Scientist: How does a nanobody grip a helical site that mixes greasy side chains with charges? The target is a DUF6973 domain-containing protein from Burkholderiales.

Target: MNPWHLLAIKESANKALNEARSKFGAGSLHNGAGDALRHCYWSALLARDIGPDAALAFTMAHEEKPGLPKTEIEMDLFNNRVGIEIGRQSTRESDFIVASKCLNALTNKRLKVLK

Starting nanobody: EVQLLESGGGLVQAGDSLRLSCAASGRTSSIPAMGWFRQAPGKEREFVAAISWSLGITYYADSVKGRFTISRDNAKNTVYLQMNSLKPEDTAIYYCAAPKNYKSMGRYSSDDDNYWGQGTQVTVSS

Colleague: It must cover the nonpolar groups while leaving the charges water or a partner. All structures and binding outcomes here are computed, not measured. Each design modifies the baseline, the best so far, and mutations carry forward only when it improves.

Scientist: What about Gly35Lys/Leu55Met/Ile57Asp? Binder Gly35 grazes target Trp4, Leu55 meets target Glu11 and Lys15, and Ile57 covers target Leu7, Lys10, Glu11 and Asn14.

Colleague: Predicted binding is sharply reduced, with no reliable pose. New charges beside nonpolar side chains may be responsible.

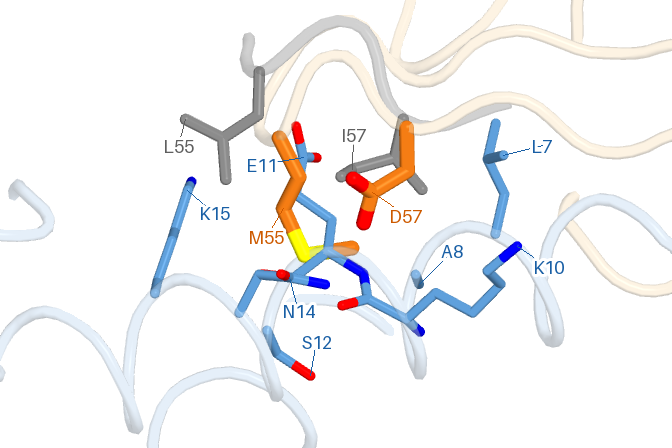
Ile57Asp/Leu55Met on the earlier pose near target Leu7, Glu11 and Lys15, with old side chains gray, new orange and target residues blue. Here and below, any dashes link polar atoms that lie close in one sampled model; the text goes by what most predictions agree on, which may be fewer bonds.

Scientist: And Ser54Pro/Tyr59Pro/Tyr108Phe? Tyr59 rests on target Leu6; the others make only glancing contact.

Colleague: The modelled pose becomes uncertain and predicted binding is greatly reduced. Two prolines could distort the CDR2 backbone.

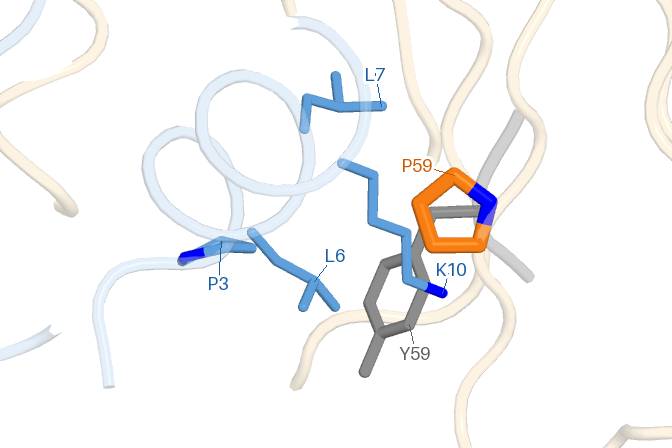
Tyr59Pro beside target Pro3 and Leu6.

Scientist: Gly56His/Thr58Tyr/Pro99Tyr/Gly106Ser? Gly56 lacks steady contact and Pro99 touches target Trp4. Backbone hydrogen bonds join Thr58 to target Lys10, and Gly106 to target Asn2 and His5.

Colleague: Predicted binding is reduced. Both tyrosines preserve the old contacts, but Ser106 loses its bonds, and binder Ser54 replaces Ser52 in bonding target Glu11. Those losses may matter.

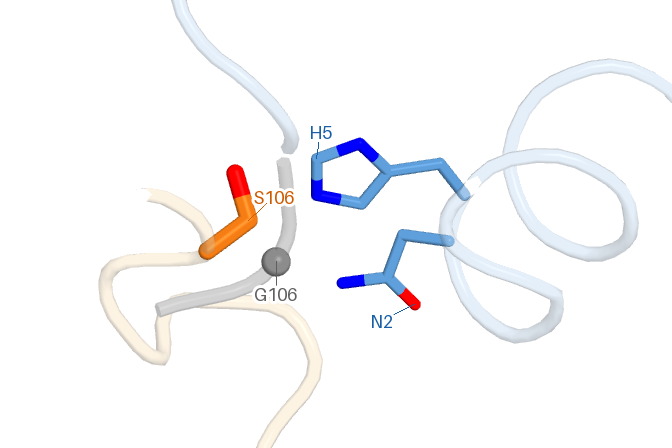
Gly106Ser beside target Asn2 and His5.

Scientist: What of Gly106Leu/Tyr108Arg, replacing that bonded glycine and a tyrosine skimming target Asn2?

Colleague: It gives reduced predicted binding. Leu106 contacts target Asp49 instead, and binder Arg107 bonds to target Asn2, apparently too little compensation for glycine's bonds.

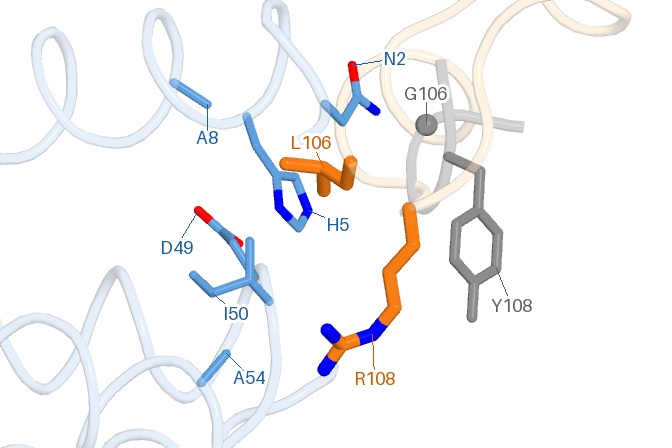
Gly106Leu/Tyr108Arg near target Asn2, His5 and Asp49, with the old binder superimposed.

Scientist: Ser29Phe/Ser54Tyr/Lys103Gly/Ser109Val? Lys103 lies against target Ile50, while the serines touch little or nothing.

Colleague: Predicted binding is essentially unchanged, so the baseline stays. Binder Tyr108 takes over at target Ile50, and Val109's backbone bonds to target Asn2, perhaps offsetting the missing lysine.

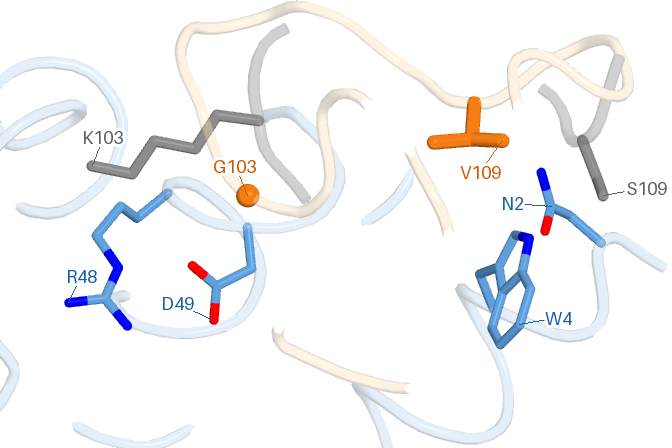
Lys103Gly/Ser109Val near target Asn2 and Asp49, with the old binder superimposed.

Scientist: Ser52Met/Ile57Arg/Tyr108Ser? Ser52 hydrogen-bonds to target Glu11 and shares target Leu7 with Ile57; Tyr108 is peripheral.

Colleague: No dependable pose emerges, and predicted binding is heavily reduced. Longer side chains at 52 and 57 may crowd the helix.

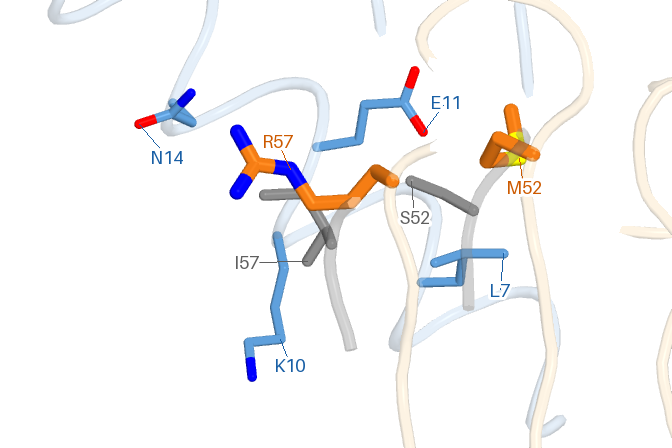
Ser52Met/Ile57Arg beside target Leu7 and Glu11.

Scientist: How about Ser52Gly/Ser54Thr/Leu55Phe/Ile57Tyr, all surrounding target Glu11?

Colleague: Here predicted binding is reduced. Thr54 bonds to that glutamate, Phe55 reaches target Asn18, and Tyr57 bonds to target Asn14. However, the hydrogen bonds from binder Ser52 and Thr58 disappear, suggesting that extra contacts cannot replace the original fit.

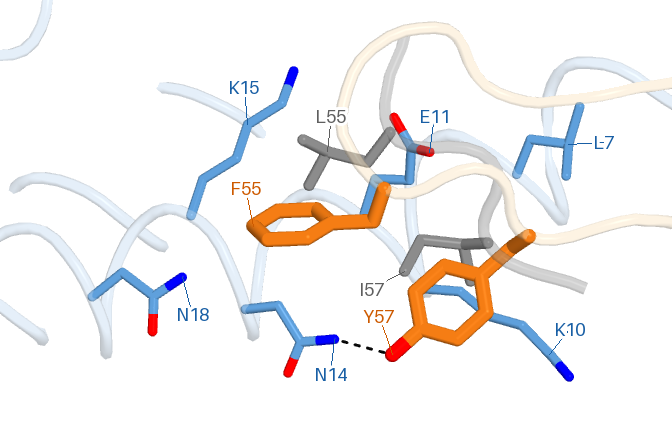
Leu55Phe/Ile57Tyr beside target Glu11, Asn14 and Asn18.

Scientist: Tyr59Met/Pro99Ile? The tyrosine sits on target Leu6, the proline on target Trp4.

Colleague: Predicted binding is improved, making this the baseline. Met59 spans target Leu6, Leu7 and Lys10, while Ile99 stays on the tryptophan. Flexible methionine may follow the helix better, although neither mutation is isolated.

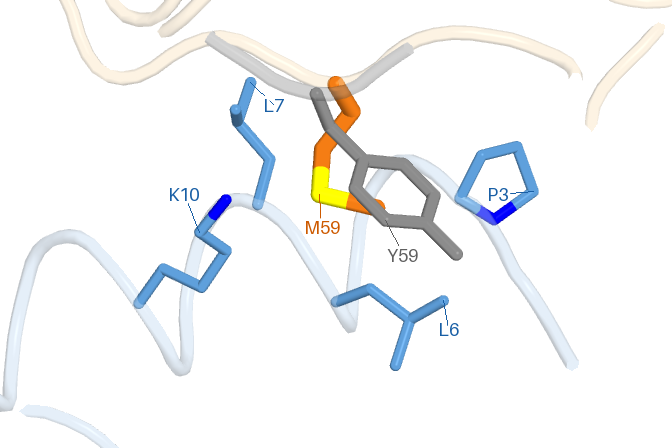
Tyr59Met beside target Leu6, Leu7 and Lys10.

Scientist: Ser52Tyr/Leu55Lys? Both old residues bond to target Glu11, leucine through its backbone while contacting target Asn14 and Lys15.

Colleague: Predicted binding is much reduced, without a trustworthy pose. Tyrosine may overfill serine's space, and lysine could repel target Lys15.

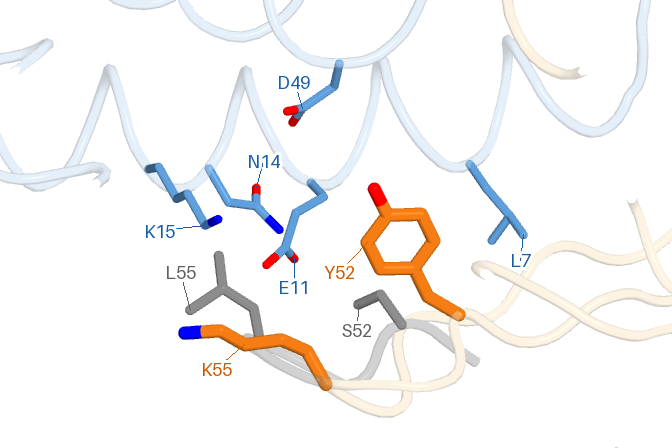
Ser52Tyr/Leu55Lys beside target Glu11 and Lys15.

Scientist: Ser54Pro/Ile57Val/Thr58Val/Tyr102Trp? Ser54 brushes the helix, and Ile57 and Thr58 meet target Lys10. Tyr102 contacts target Trp4, Ala8, Asp49 and Ile50, with a backbone bond to His5.

Colleague: The result is reduced predicted binding. Pro54 meets target Lys15 and Val57 keeps its partners, but Trp102 exchanges target Ile50 for Leu7. Lost backbone bonds at 58 and 102 plausibly contribute.

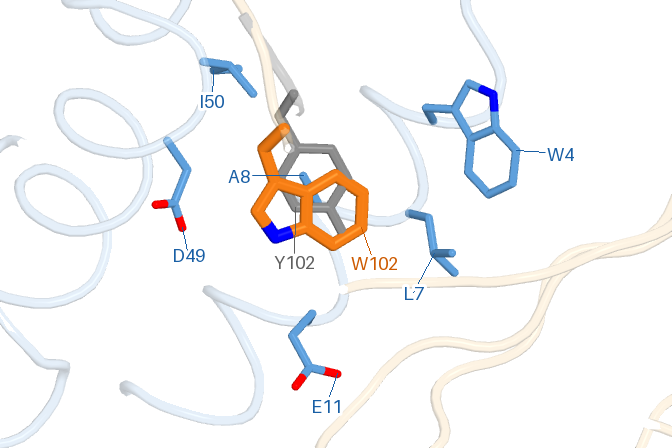
Tyr102Trp among target Trp4, Leu7 and Ile50.

Scientist: Ser52Asp/Leu55Tyr/Tyr102Pro? That changes two partners of target Glu11 and the tyrosine bridging target Trp4 and Ile50.

Colleague: Predicted binding is severely reduced, and the pose is unresolved. Aspartate might repel the glutamate, but the three effects cannot be separated.

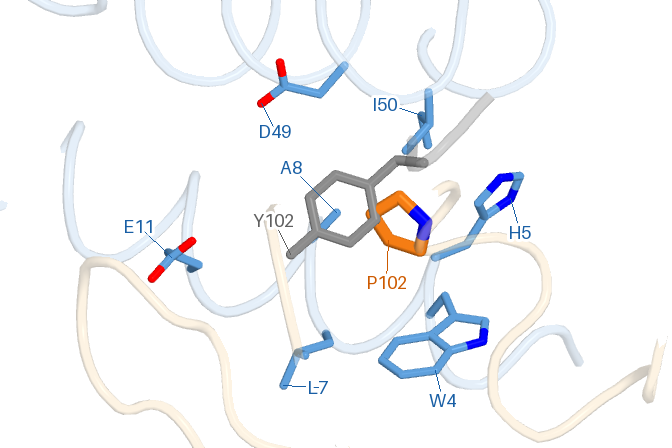
Tyr102Pro on the earlier pose near target Trp4, His5 and Ile50.

Scientist: Ala33Leu/Met59Thr/Lys103Trp? Ala33 touches target Trp4, Met59 lines the helix, and Lys103 meets target Arg48, Asp49 and Ile50.

Colleague: This leaves predicted binding strongly reduced. Leu33 adds target Leu7 and Trp103 reaches target Thr91, but Thr59 retains only target Leu7. Binder Tyr102 loses target Trp4, His5 and Ala8, possibly displaced by the added bulk.

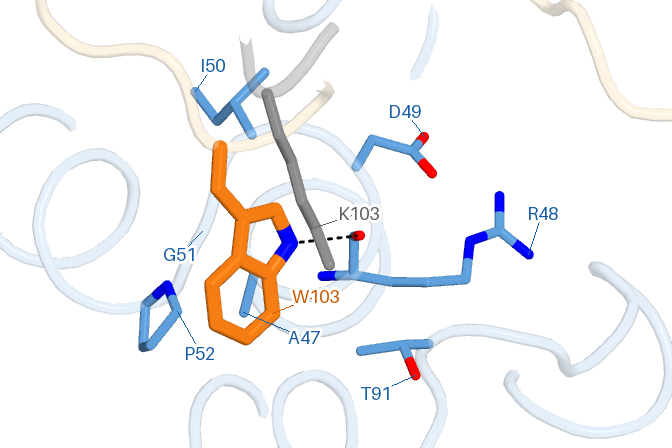
Lys103Trp beside target Arg48, Ile50 and Thr91.

Scientist: Met59Phe/Tyr102Arg, changing the residues over target Leu6 and Trp4, respectively?

Colleague: Predicted binding is reduced. Phe59 holds only target Leu6. Arg102 forms a salt bridge with target Asp49 but approaches target Lys15 and Arg48, while binder Lys103 loses its contacts. Repulsion and lost packing probably outweigh the bridge.

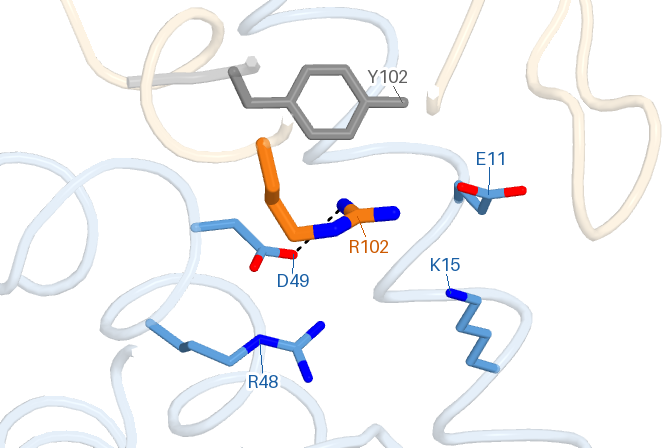
Tyr102Arg near target Lys15, Arg48 and Asp49, with the old binder superimposed.

Scientist: Trp53Arg/Ile99Pro/Gly106Thr/Ser109Pro? Trp53 grazes target Glu11, Ile99 contacts target Trp4, and the others currently lack steady partners.

Colleague: With predicted binding improved, this becomes the baseline. Pro109 settles against target Pro3 and Trp4, and restored Pro99 still meets that tryptophan. Arg53 and Thr106 touch little, while binder Ser54 bonds to target Lys15. Proline may supply both nonpolar surface and loop rigidity, though the credit belongs to the set.

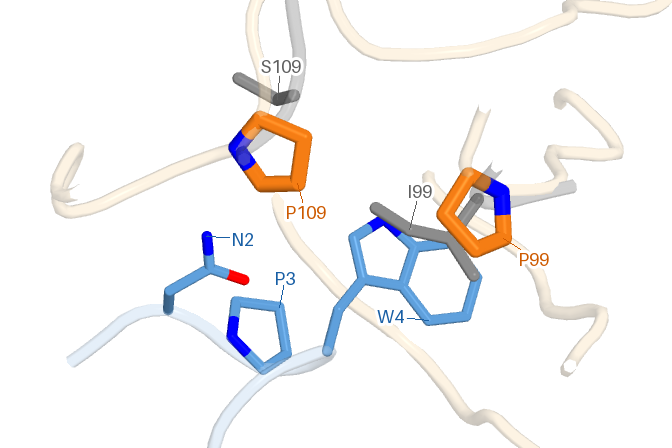
Ile99Pro/Ser109Pro near target Pro3 and Trp4, with the old binder superimposed.

Scientist: Ala50Ile/Ala98Phe/Tyr102Pro? All three touch target Trp4, Ala98 only faintly; Tyr102 also meets target His5, Asp49 and Ile50.

Colleague: Predicted binding is improved, and all three carry forward. Binder Ile50 covers target Pro3, Trp4 and Leu7, perhaps filling a hydrophobic gap, while Phe98 remains marginal. Pro102 keeps target Ile50 and the backbone bond to target His5, so proline is tolerated in this combination.

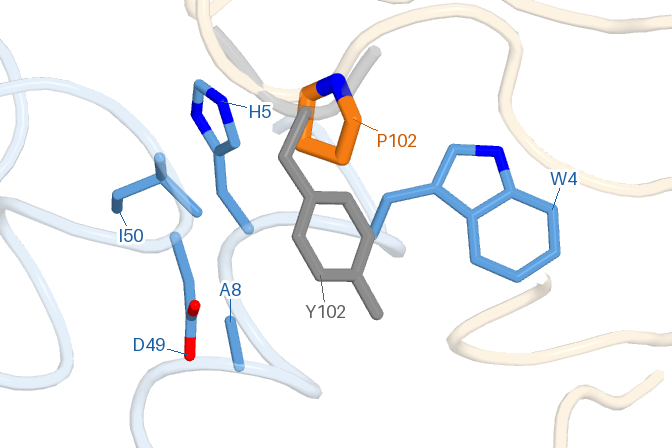
Tyr102Pro beside target His5 and Ile50.

Scientist: Leu55Phe/Ile57Glu? Leu55 covers target Glu11, Asn14 and Lys15; Ile57 covers target Leu7, Lys10 and Glu11.

Colleague: Predicted binding is greatly reduced. Phe55 keeps those partners, and Glu57 adds a salt bridge to target Lys10, but binder Met105 and Thr106 lose target Asn2. Removing water from a carboxylate near target Leu7 and Glu11 may cost more than the bridge returns.

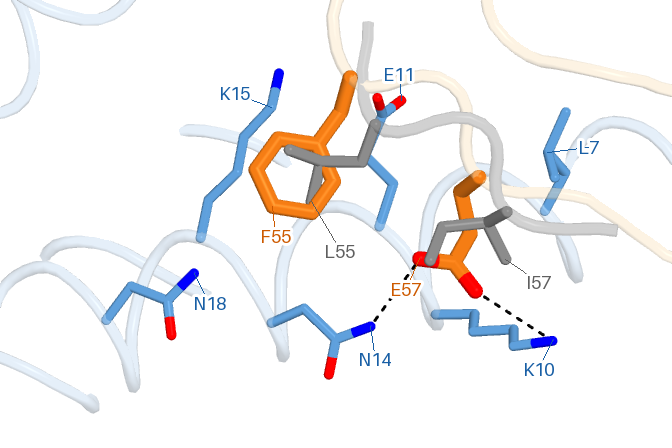
Leu55Phe/Ile57Glu beside target Lys10, Glu11 and Lys15.

Scientist: Ile57Ser/Pro102Phe? That replaces the same isoleucine and the proline meeting target His5 and Ile50.

Colleague: Together they give reduced predicted binding. Phe102 adds target Trp4, while Ser57 bonds to target Glu11 but leaves target Leu7. Losing that hydrophobic contact is a plausible cause.

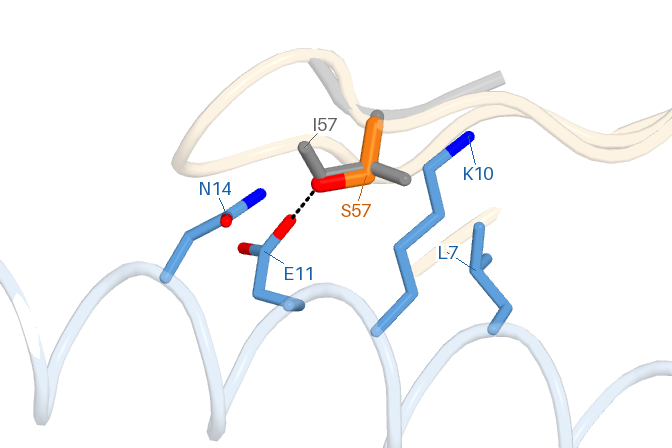
Ile57Ser beside target Leu7 and Glu11.

Scientist: Which design is best overall?

Colleague: The one carrying Ala50Ile/Trp53Arg/Tyr59Met/Ala98Phe/Tyr102Pro/Gly106Thr/Ser109Pro. Its predicted binding is greatly improved over the start, with a confidently modelled interface.

Final nanobody: EVQLLESGGGLVQAGDSLRLSCAASGRTSSIPAMGWFRQAPGKEREFVAIISRSLGITMYADSVKGRFTISRDNAKNTVYLQMNSLKPEDTAIYYCAFPKNPKSMTRYPSDDDNYWGQGTQVTVSS

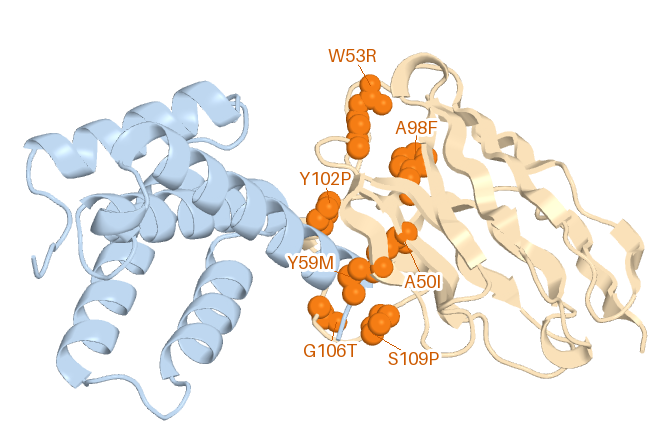
The final complex, with the target pale blue, the binder pale orange and changed side chains as orange spheres.

Scientist: What does this target want from a binder?

Colleague: The predictions favor a nonpolar cradle for target Pro3 and Trp4, built from binder Ala33, Phe37, Phe47, Ile50, Pro99 and Pro109. Along the helix, they favor aliphatic binder Leu55, Ile57 and Met59, with small serines at 52 and 54 bonding target Glu11 and Lys15. Binder backbone at 102, 106 and 107 secures target His5 and Asn2.

They disfavor replacing binder Ser52, putting charge at 57, and trading packing for a salt bridge. Because every design combines mutations, these individual preferences remain inferences.